# Refining a nanobody against a Brachybacterium DUF3168 protein

A glutamate near the end of a helix marks the binding site on the target, a DUF3168 domain-containing protein from Brachybacterium. A short loop follows that helix, and another helix, rich in alanine and glutamine, lies nearby. All structures and outcomes here were predicted computationally, and none was tested by experiment.

Target sequence: MGFANAQGLVNAHLSEATGLRCVTTIPTTRPDRFVRTIRTGGFLANGVTDVARLTFECWAKSKIDAQADAQQVRAAMLALRGVTLSGVKVHRVEEISAPMDSPDSDSSTPRYVLTHEVYLRGTHRKGQ

Starting nanobody: EVQLVESGGGLVQAGGSLRLSCVASGITIRDNTMAWYRQPPGNERDWVATIRKRVKIYADSVKGRFTVSRDNAKNTLYLQMNSLEPEDTATYYCWDRKDDIWGQGTLVTVSS

This is the structural model for those sequences.
């Protein structure tokens, strides 16, 4: 039983759905406006379902833009219910935390943060 | 030069419908991410809807009532607004994410 890279799959979906610059690693030169997808936890359910906890950081030059971007990410995540991403079906999406005003502590850069759990069924891999 | 021009706003009774248009020039909207935002009187600008390729996403407050679409041949973005409520009263703007360009806005007033 093989499990997909939930962080990467969801990051690609967000990029496609929102048009925002979505990354899993912040580039050396930090963009002014972007979304960072972070796997912050999760668990394996029933031996067959990966429950990936994903946190999204929405960075922008203003609180208004960061909040608007977080709402777009939230809408795109709710739209994943029942969708197949690169052959992997997303069975369930659970909102753990709605967008929260959470500026970067070091730079005070505006940022909203939200968290969802996505339920991905494992896939059989051909051993051959 | 990139320019976005909104139209279609006006006064409408609660429960009514309006269709807003945003005509683009200087860009081709086909492959761009386009969005609608609104600014209620005396309040900050709120995101309404985004369209990218075939994907459409909506703010919770408008989902099921509003539909974003585009006509690539006319280079025009649309927002169909149904079941309008007084809380939908705002100036509506279209936005081109690629160039970070806004239109001048069109006022929608929804009366009880």

At the start, the binder's CDR2 loop met the glutamate, E16, and reached across to target Q72 and A75. Framework residues lay along the target helix from I64 to A75, while CDR3 touched target G19, L20 and R33. Each design was compared with the best one so far, called the reference.

## 1. R to H at position 52

Binder R52, in CDR2, packed against target E16, formed a salt bridge with it and hydrogen-bonded to its backbone. With histidine there, the modelled interaction got stronger, and this design became the reference.

H52 lay against target E16, T18 and G19. The polar links to E16 disappeared, as did a hydrogen bond from binder Y37 to target Q72. A compact ring may have fitted the end of the helix well enough to outweigh those losses.

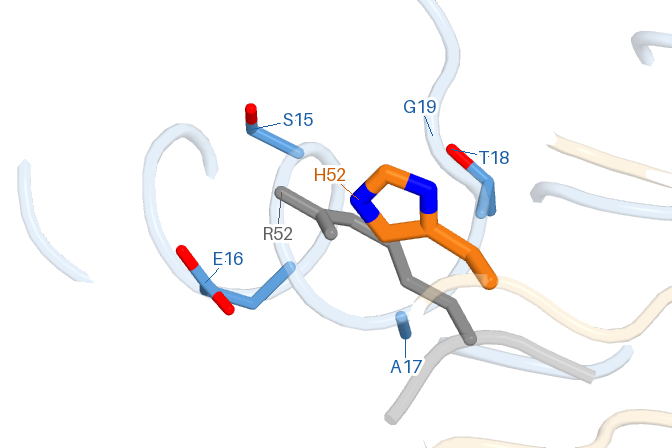
R to H at position 52, with the old side chain in gray, the new one in orange and target residues S15 to G19 in blue. Here and below, any dashes link polar atoms that lie close in one sampled model; the text follows the consensus of the predictions, so the two can differ.

## 2. V to F at position 55 and I to L at position 57

In CDR2, V55 touched target A17, and I57 touched target T18 and Q72. The pair of edits was predicted to improve binding, and both were carried forward.

F55 covered target E16 as well as A17, while L57 settled against T18, A75 and A76. Binder H52 and R97 gained hydrogen bonds to the target backbone, although binder W47 and H52 lost some packing. Better nonpolar coverage of the alanines probably helped, but this comparison could not separate the edits.

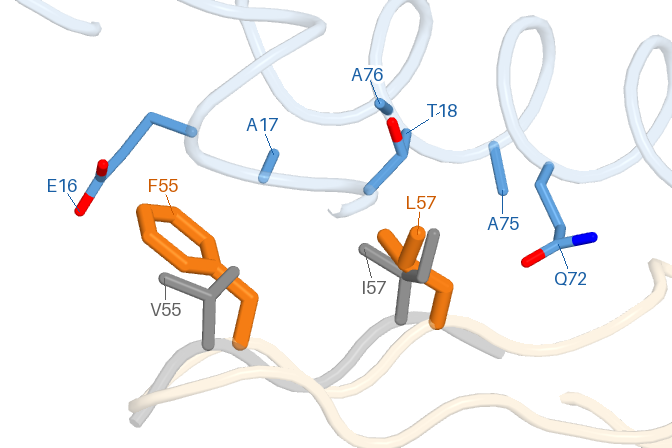
V to F at position 55 and I to L at position 57, with target E16, A17, T18, Q72, A75 and A76.

## 3. T to Y at position 33

Binder T33, in CDR1, only grazed target T18 and G19. The predicted effect of tyrosine was strongly negative.

Y33 packed against both residues and hydrogen-bonded to target Q72. However, binder H52 lost contact with T18, and binder R97 lost its hydrogen bonds to T18 and Q72. The large ring seemingly made its contacts by crowding its neighbours.

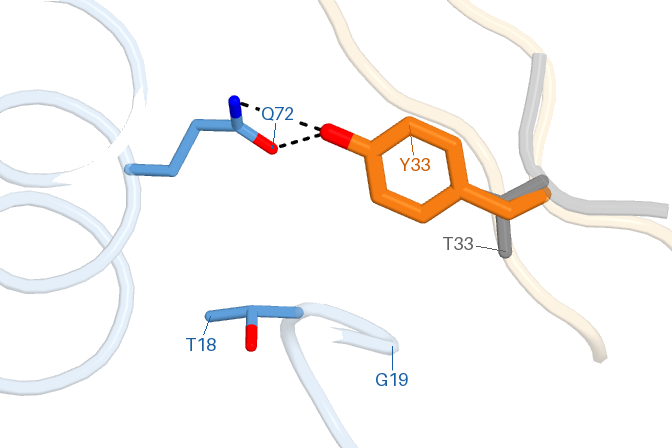
T to Y at position 33, beside target T18, G19 and Q72.

## 4. T to F at position 33 and Y to F at position 58

Binder T33 lightly touched target T18 and G19, and binder Y58 brushed target A75. Together, the edits were predicted to impair binding severely.

F58 remained marginal, whereas F33 took over the packing on T18 and G19 from binder H52. Binder R97 also came close to the like charge of target R33. The resemblance to design 3 suggested crowding at position 33, though a cost at position 58 could not be excluded.

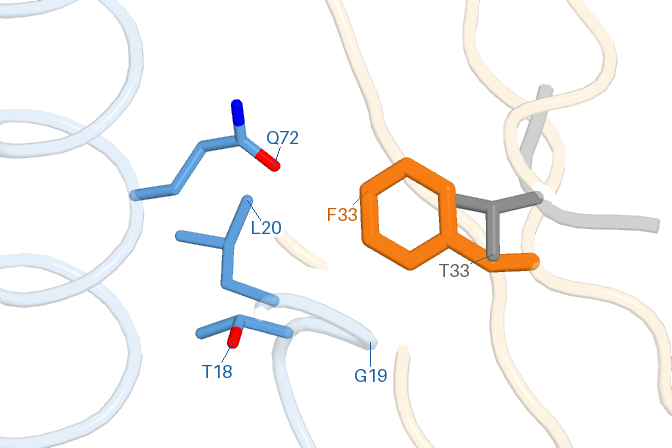
T to F at position 33, with target T18, G19, L20 and Q72.

## 5. N to H at position 32 and M to L at position 34

Neither of these CDR1 residues made steady contact with the target. The edits were predicted to be neutral and were not kept. H32 and L34 also stayed out of the interface, which probably explained the tolerance.

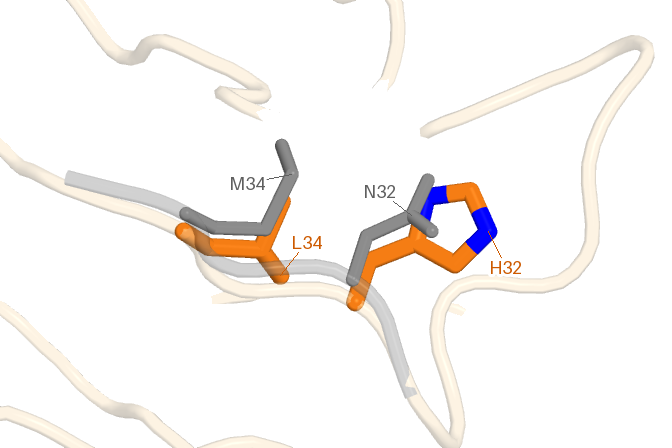
N to H at position 32 and M to L at position 34, with no target residue close enough to draw.

## 6. L to N at position 57 and R to Y at position 97

Binder L57 rested on target T18, A75 and A76. In CDR3, R97 lay against target L20 and hydrogen-bonded to Q72 and the backbone of T18 and G19. The modelled interaction became far weaker after the edits.

The binder could no longer be placed reliably, so its new contacts were unknown. The loss of a nonpolar side chain, of arginine's hydrogen bonds, or of both could have been responsible.

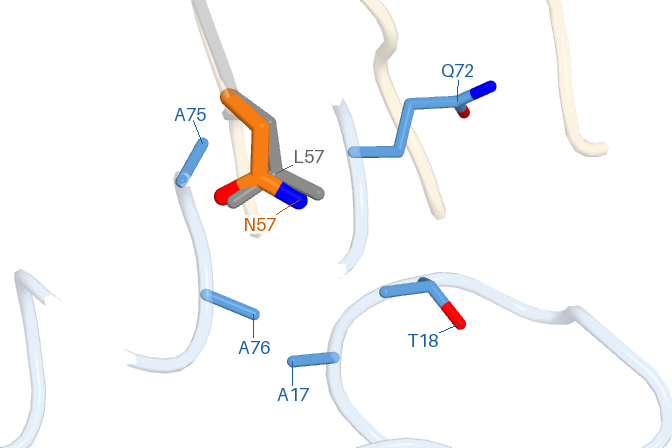
L to N at position 57, laid onto the reference pose beside target A17, T18, Q72, A75 and A76.

## 7. K to H at position 53

Binder K53, in CDR2, packed against target E16 and formed a salt bridge with it. Histidine was predicted to be highly deleterious.

H53 made no lasting target contact, and binder R97 lost its bond to the backbone of target T18. Being shorter and mostly uncharged, histidine probably could not replace lysine as the glutamate's partner.

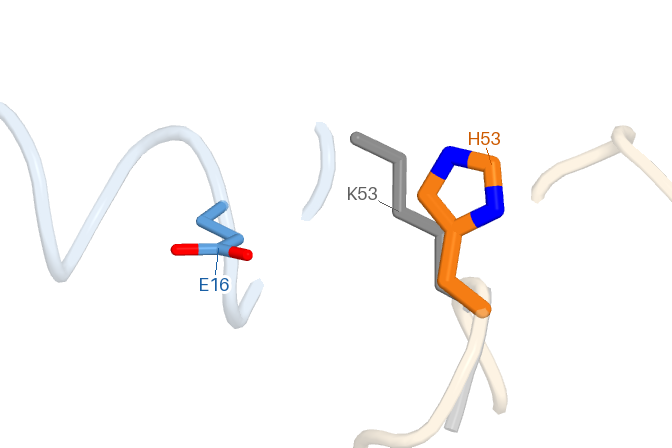
K to H at position 53, with target E16.

## 8. F to L at position 55

The ring of binder F55 lay over target E16 and A17. Leucine made the modelled interaction much weaker.

No dependable pose emerged to explain the loss. Since leucine is also nonpolar, the result suggested that the ring's flat shape or reach mattered beyond hydrophobicity alone.

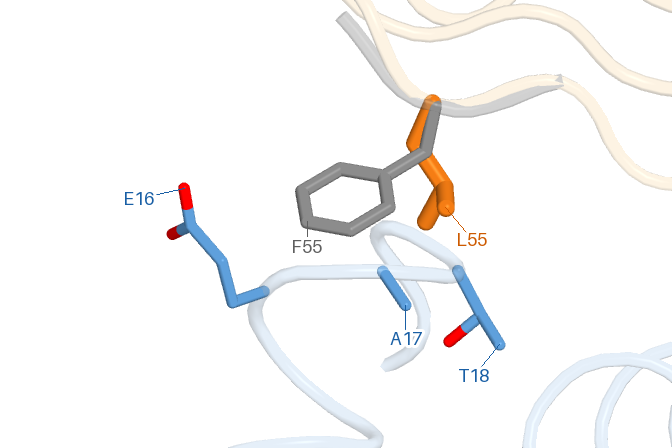
F to L at position 55, laid onto the reference pose near target E16, A17 and T18.

## 9. L to Q at position 57

Binder L57 sat against target T18, A75 and A76. Glutamine had a large negative predicted effect.

Q57 kept those contacts and added a hydrogen bond to the backbone of target A17, so the contacts alone did not explain the result. Burying an amide among methyl groups may have cost more in lost hydration than the bond repaid.

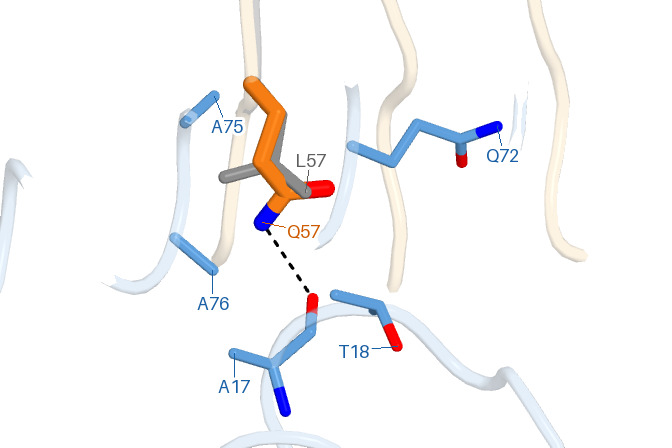
L to Q at position 57, among target A17, T18, Q72, A75 and A76.

## 10. T to N at position 28

Binder T28, in CDR1, had no regular partner on the target. Predicted binding was essentially unchanged by asparagine, and the reference stood.

N28 found no partner either. Binder R97 lost its hydrogen bonds to target T18 and Q72, hinting that these were dispensable and did not by themselves explain the earlier losses.

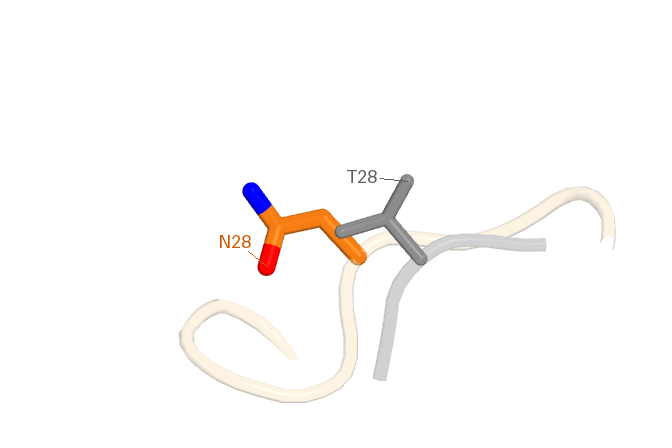
T to N at position 28, with no target residue within drawing range.

## 11. T to A at position 33

Binder T33 made only glancing contact with target T18 and G19. Alanine was predicted to be beneficial, and this design became the reference.

A33 touched the loop just as lightly, but other binder contacts shifted. H52 left target T18, packed against E16 and hydrogen-bonded to the backbone of G19, while F55 reached target H13. Binder R97 gave up its bonds to T18 and Q72. A smaller side chain probably let CDR2 settle more closely, consistent with the poor showing of aromatic rings here.

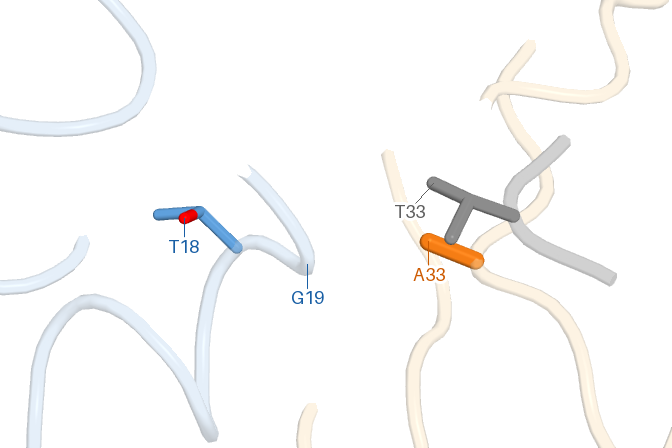
T to A at position 33, next to target T18 and G19.

## 12. T to I at position 28

Binder T28 still lay outside the interface. The modelled interaction was about as strong with isoleucine, and the edit was dropped. Like asparagine before it, I28 made no steady target contact, so its chemistry apparently mattered little.

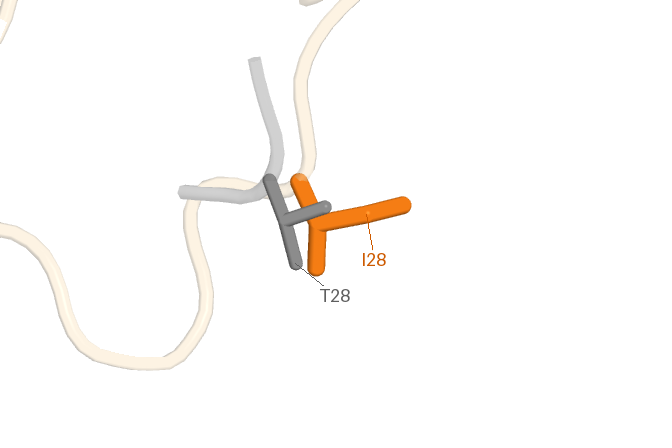
T to I at position 28, with no target residue near enough to show.

## 13. F to R at position 55 and R to N at position 97

Binder F55 now covered target H13, E16 and A17. Binder R97 lay along target G19 and L20, hydrogen-bonding to the G19 backbone. Replacing both was predicted to impair binding greatly.

The resulting pose was too uncertain to interpret. Removal of the ring was a plausible cause, given design 8, but the shorter side chain at position 97 might also have contributed.

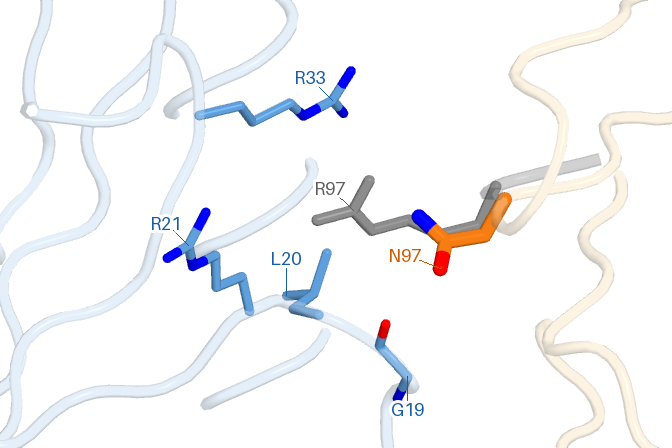
R to N at position 97, laid onto the reference pose with target G19, L20, R21 and R33.

## 14. F to D at position 55

Binder F55 spanned target H13, E16 and A17. With aspartate, the modelled interaction weakened sharply.

D55 retained contact only with A17. The edit removed a broad packing surface and put a negative charge near target E16, and both changes were likely unfavorable.

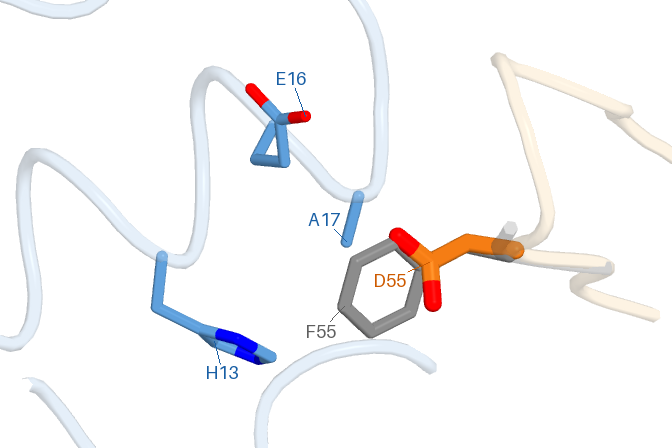
F to D at position 55, facing target H13, E16 and A17.

## 15. T to V at position 50 and R to K at position 97

Binder T50, in CDR2, hydrogen-bonded to target Q72, while binder R97 contacted target G19 and L20. The combination was predicted to be strongly deleterious.

No trustworthy pose was found. Valine resembles threonine in shape but lacks its hydroxyl, and lysine keeps arginine's charge but lacks its flat guanidinium group. This design alone could not show which difference mattered.

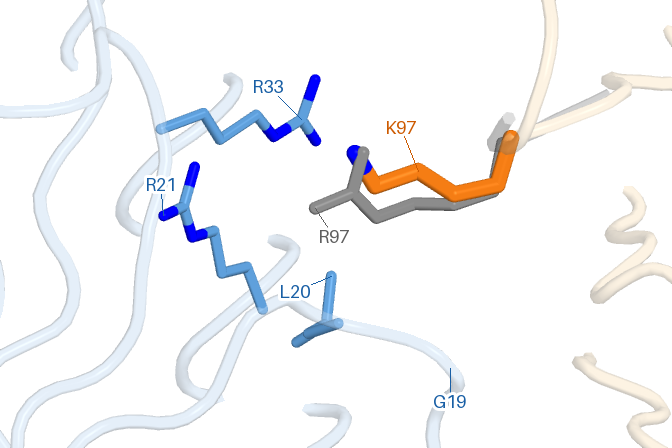
R to K at position 97, laid onto the reference pose beside target G19, L20, R21 and R33.

## 16. D to T at position 99

Binder D99, in CDR3, had no persistent target contact. The predicted effect of threonine was negligible, so the reference was retained. T99 also stayed clear of the target, and renewed packing of binder H52 against target T18 brought no evident benefit.

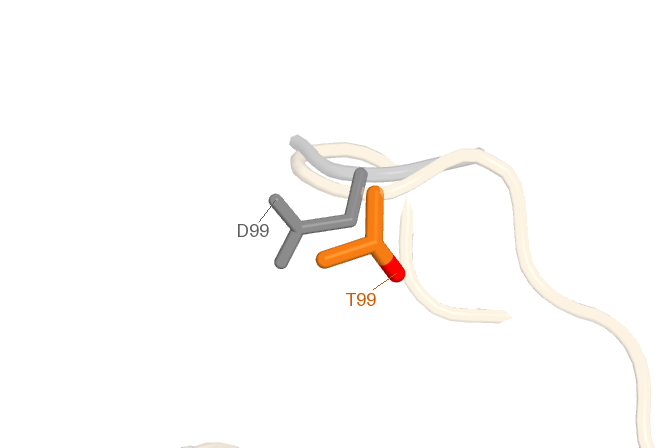
D to T at position 99, with no target residue close enough to appear.

## 17. I to V at position 29 and D to T at position 99

Neither binder I29, in CDR1, nor binder D99 engaged the target steadily. These edits were predicted to be neutral and were left behind. V29 and T99 remained outside the interface, presumably leaving it undisturbed.

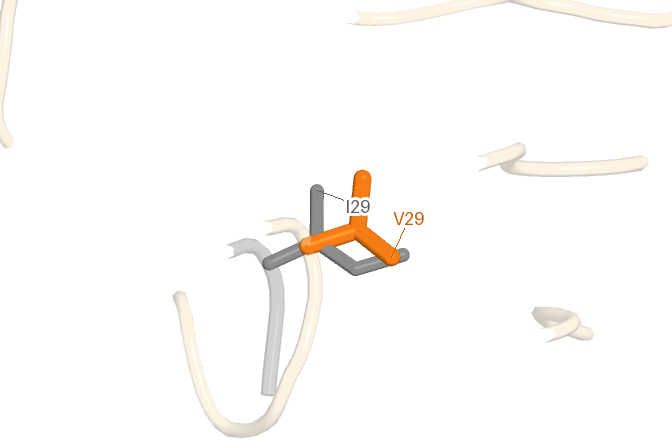
I to V at position 29, with no target residue in drawing range.

## 18. R to K at position 97

Binder R97 packed along target G19 and L20 and bonded to the G19 backbone. Lysine left predicted binding about the same, and arginine was kept.

K97 hydrogen-bonded instead to target Q72 and the backbone of T18. Binder A33 and T50 gained packing on G19 and T18, respectively, while binder H52 lost its bond to G19. A long, positive side chain evidently had alternative partners here. This pointed to valine at position 50, alone or combined with lysine, as the problem in design 15.

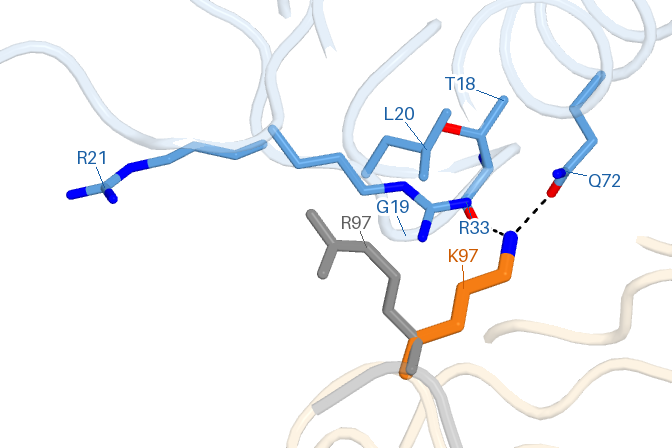
R to K at position 97, with target T18, G19, L20, R21, R33 and Q72.

## 19. K to Q at position 56

Although it lay between binder F55 and L57, K56 made no stable target contact. Glutamine was predicted neither to improve nor to impair binding, and it was not adopted. Q56 was equally unengaged, probably because this position faced away from the target.

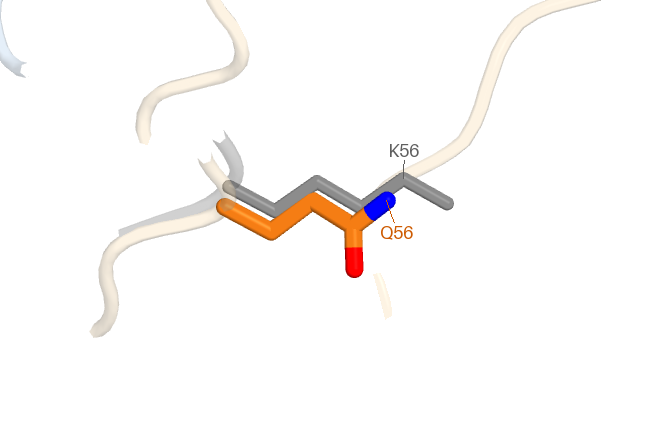
K to Q at position 56, with no target residue near enough to draw.

## The final design

Design 11 was the best overall, with a modelled interaction far stronger than at the start and a confidently predicted interface. It carried T to A at position 33, R to H at position 52, V to F at position 55 and I to L at position 57.

Final sequence: EVQLVESGGGLVQAGGSLRLSCVASGITIRDNAMAWYRQPPGNERDWVATIHKRFKLYADSVKGRFTVSRDNAKNTLYLQMNSLEPEDTATYYCWDRKDDIWGQGTLVTVSS

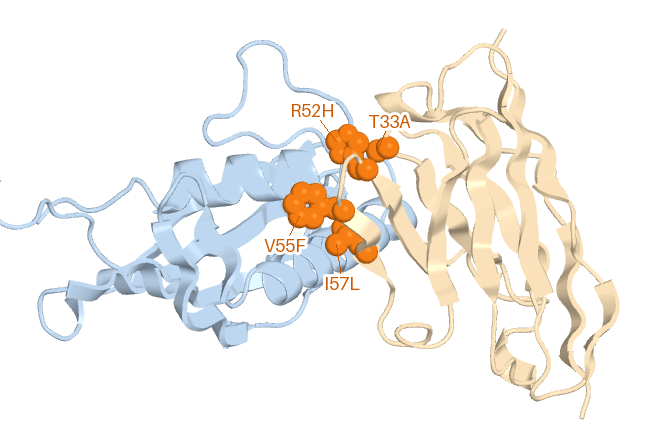
The whole final complex, with the target in pale blue, the binder in pale orange and the side chains that differ from the start as orange spheres.

## What this target wants from a binder

The predictions favored a CDR2 fitted closely around target E16. They preferred histidine at binder position 52 against the end of the helix, lysine at 53 for the salt bridge, and an aromatic ring at 55 over target H13, E16 and A17. Nonpolar leucine at 57 suited target T18, A75 and A76, and the hydroxyl at 50 probably mattered for its bond to target Q72. Binder position 33 did best when small, while 97 accepted either arginine or lysine.

Other binder contacts were never varied. Y37, E44 and W47 packed along the target helix from I64 to A75, D60 paired with target R74, and W95 lay against target R33.

The predictions disfavored bulky rings at binder position 33, histidine at 53, leucine or aspartate at 55, and a polar amide at 57, even where a new hydrogen bond formed. Edits outside the interface offered no predicted gain.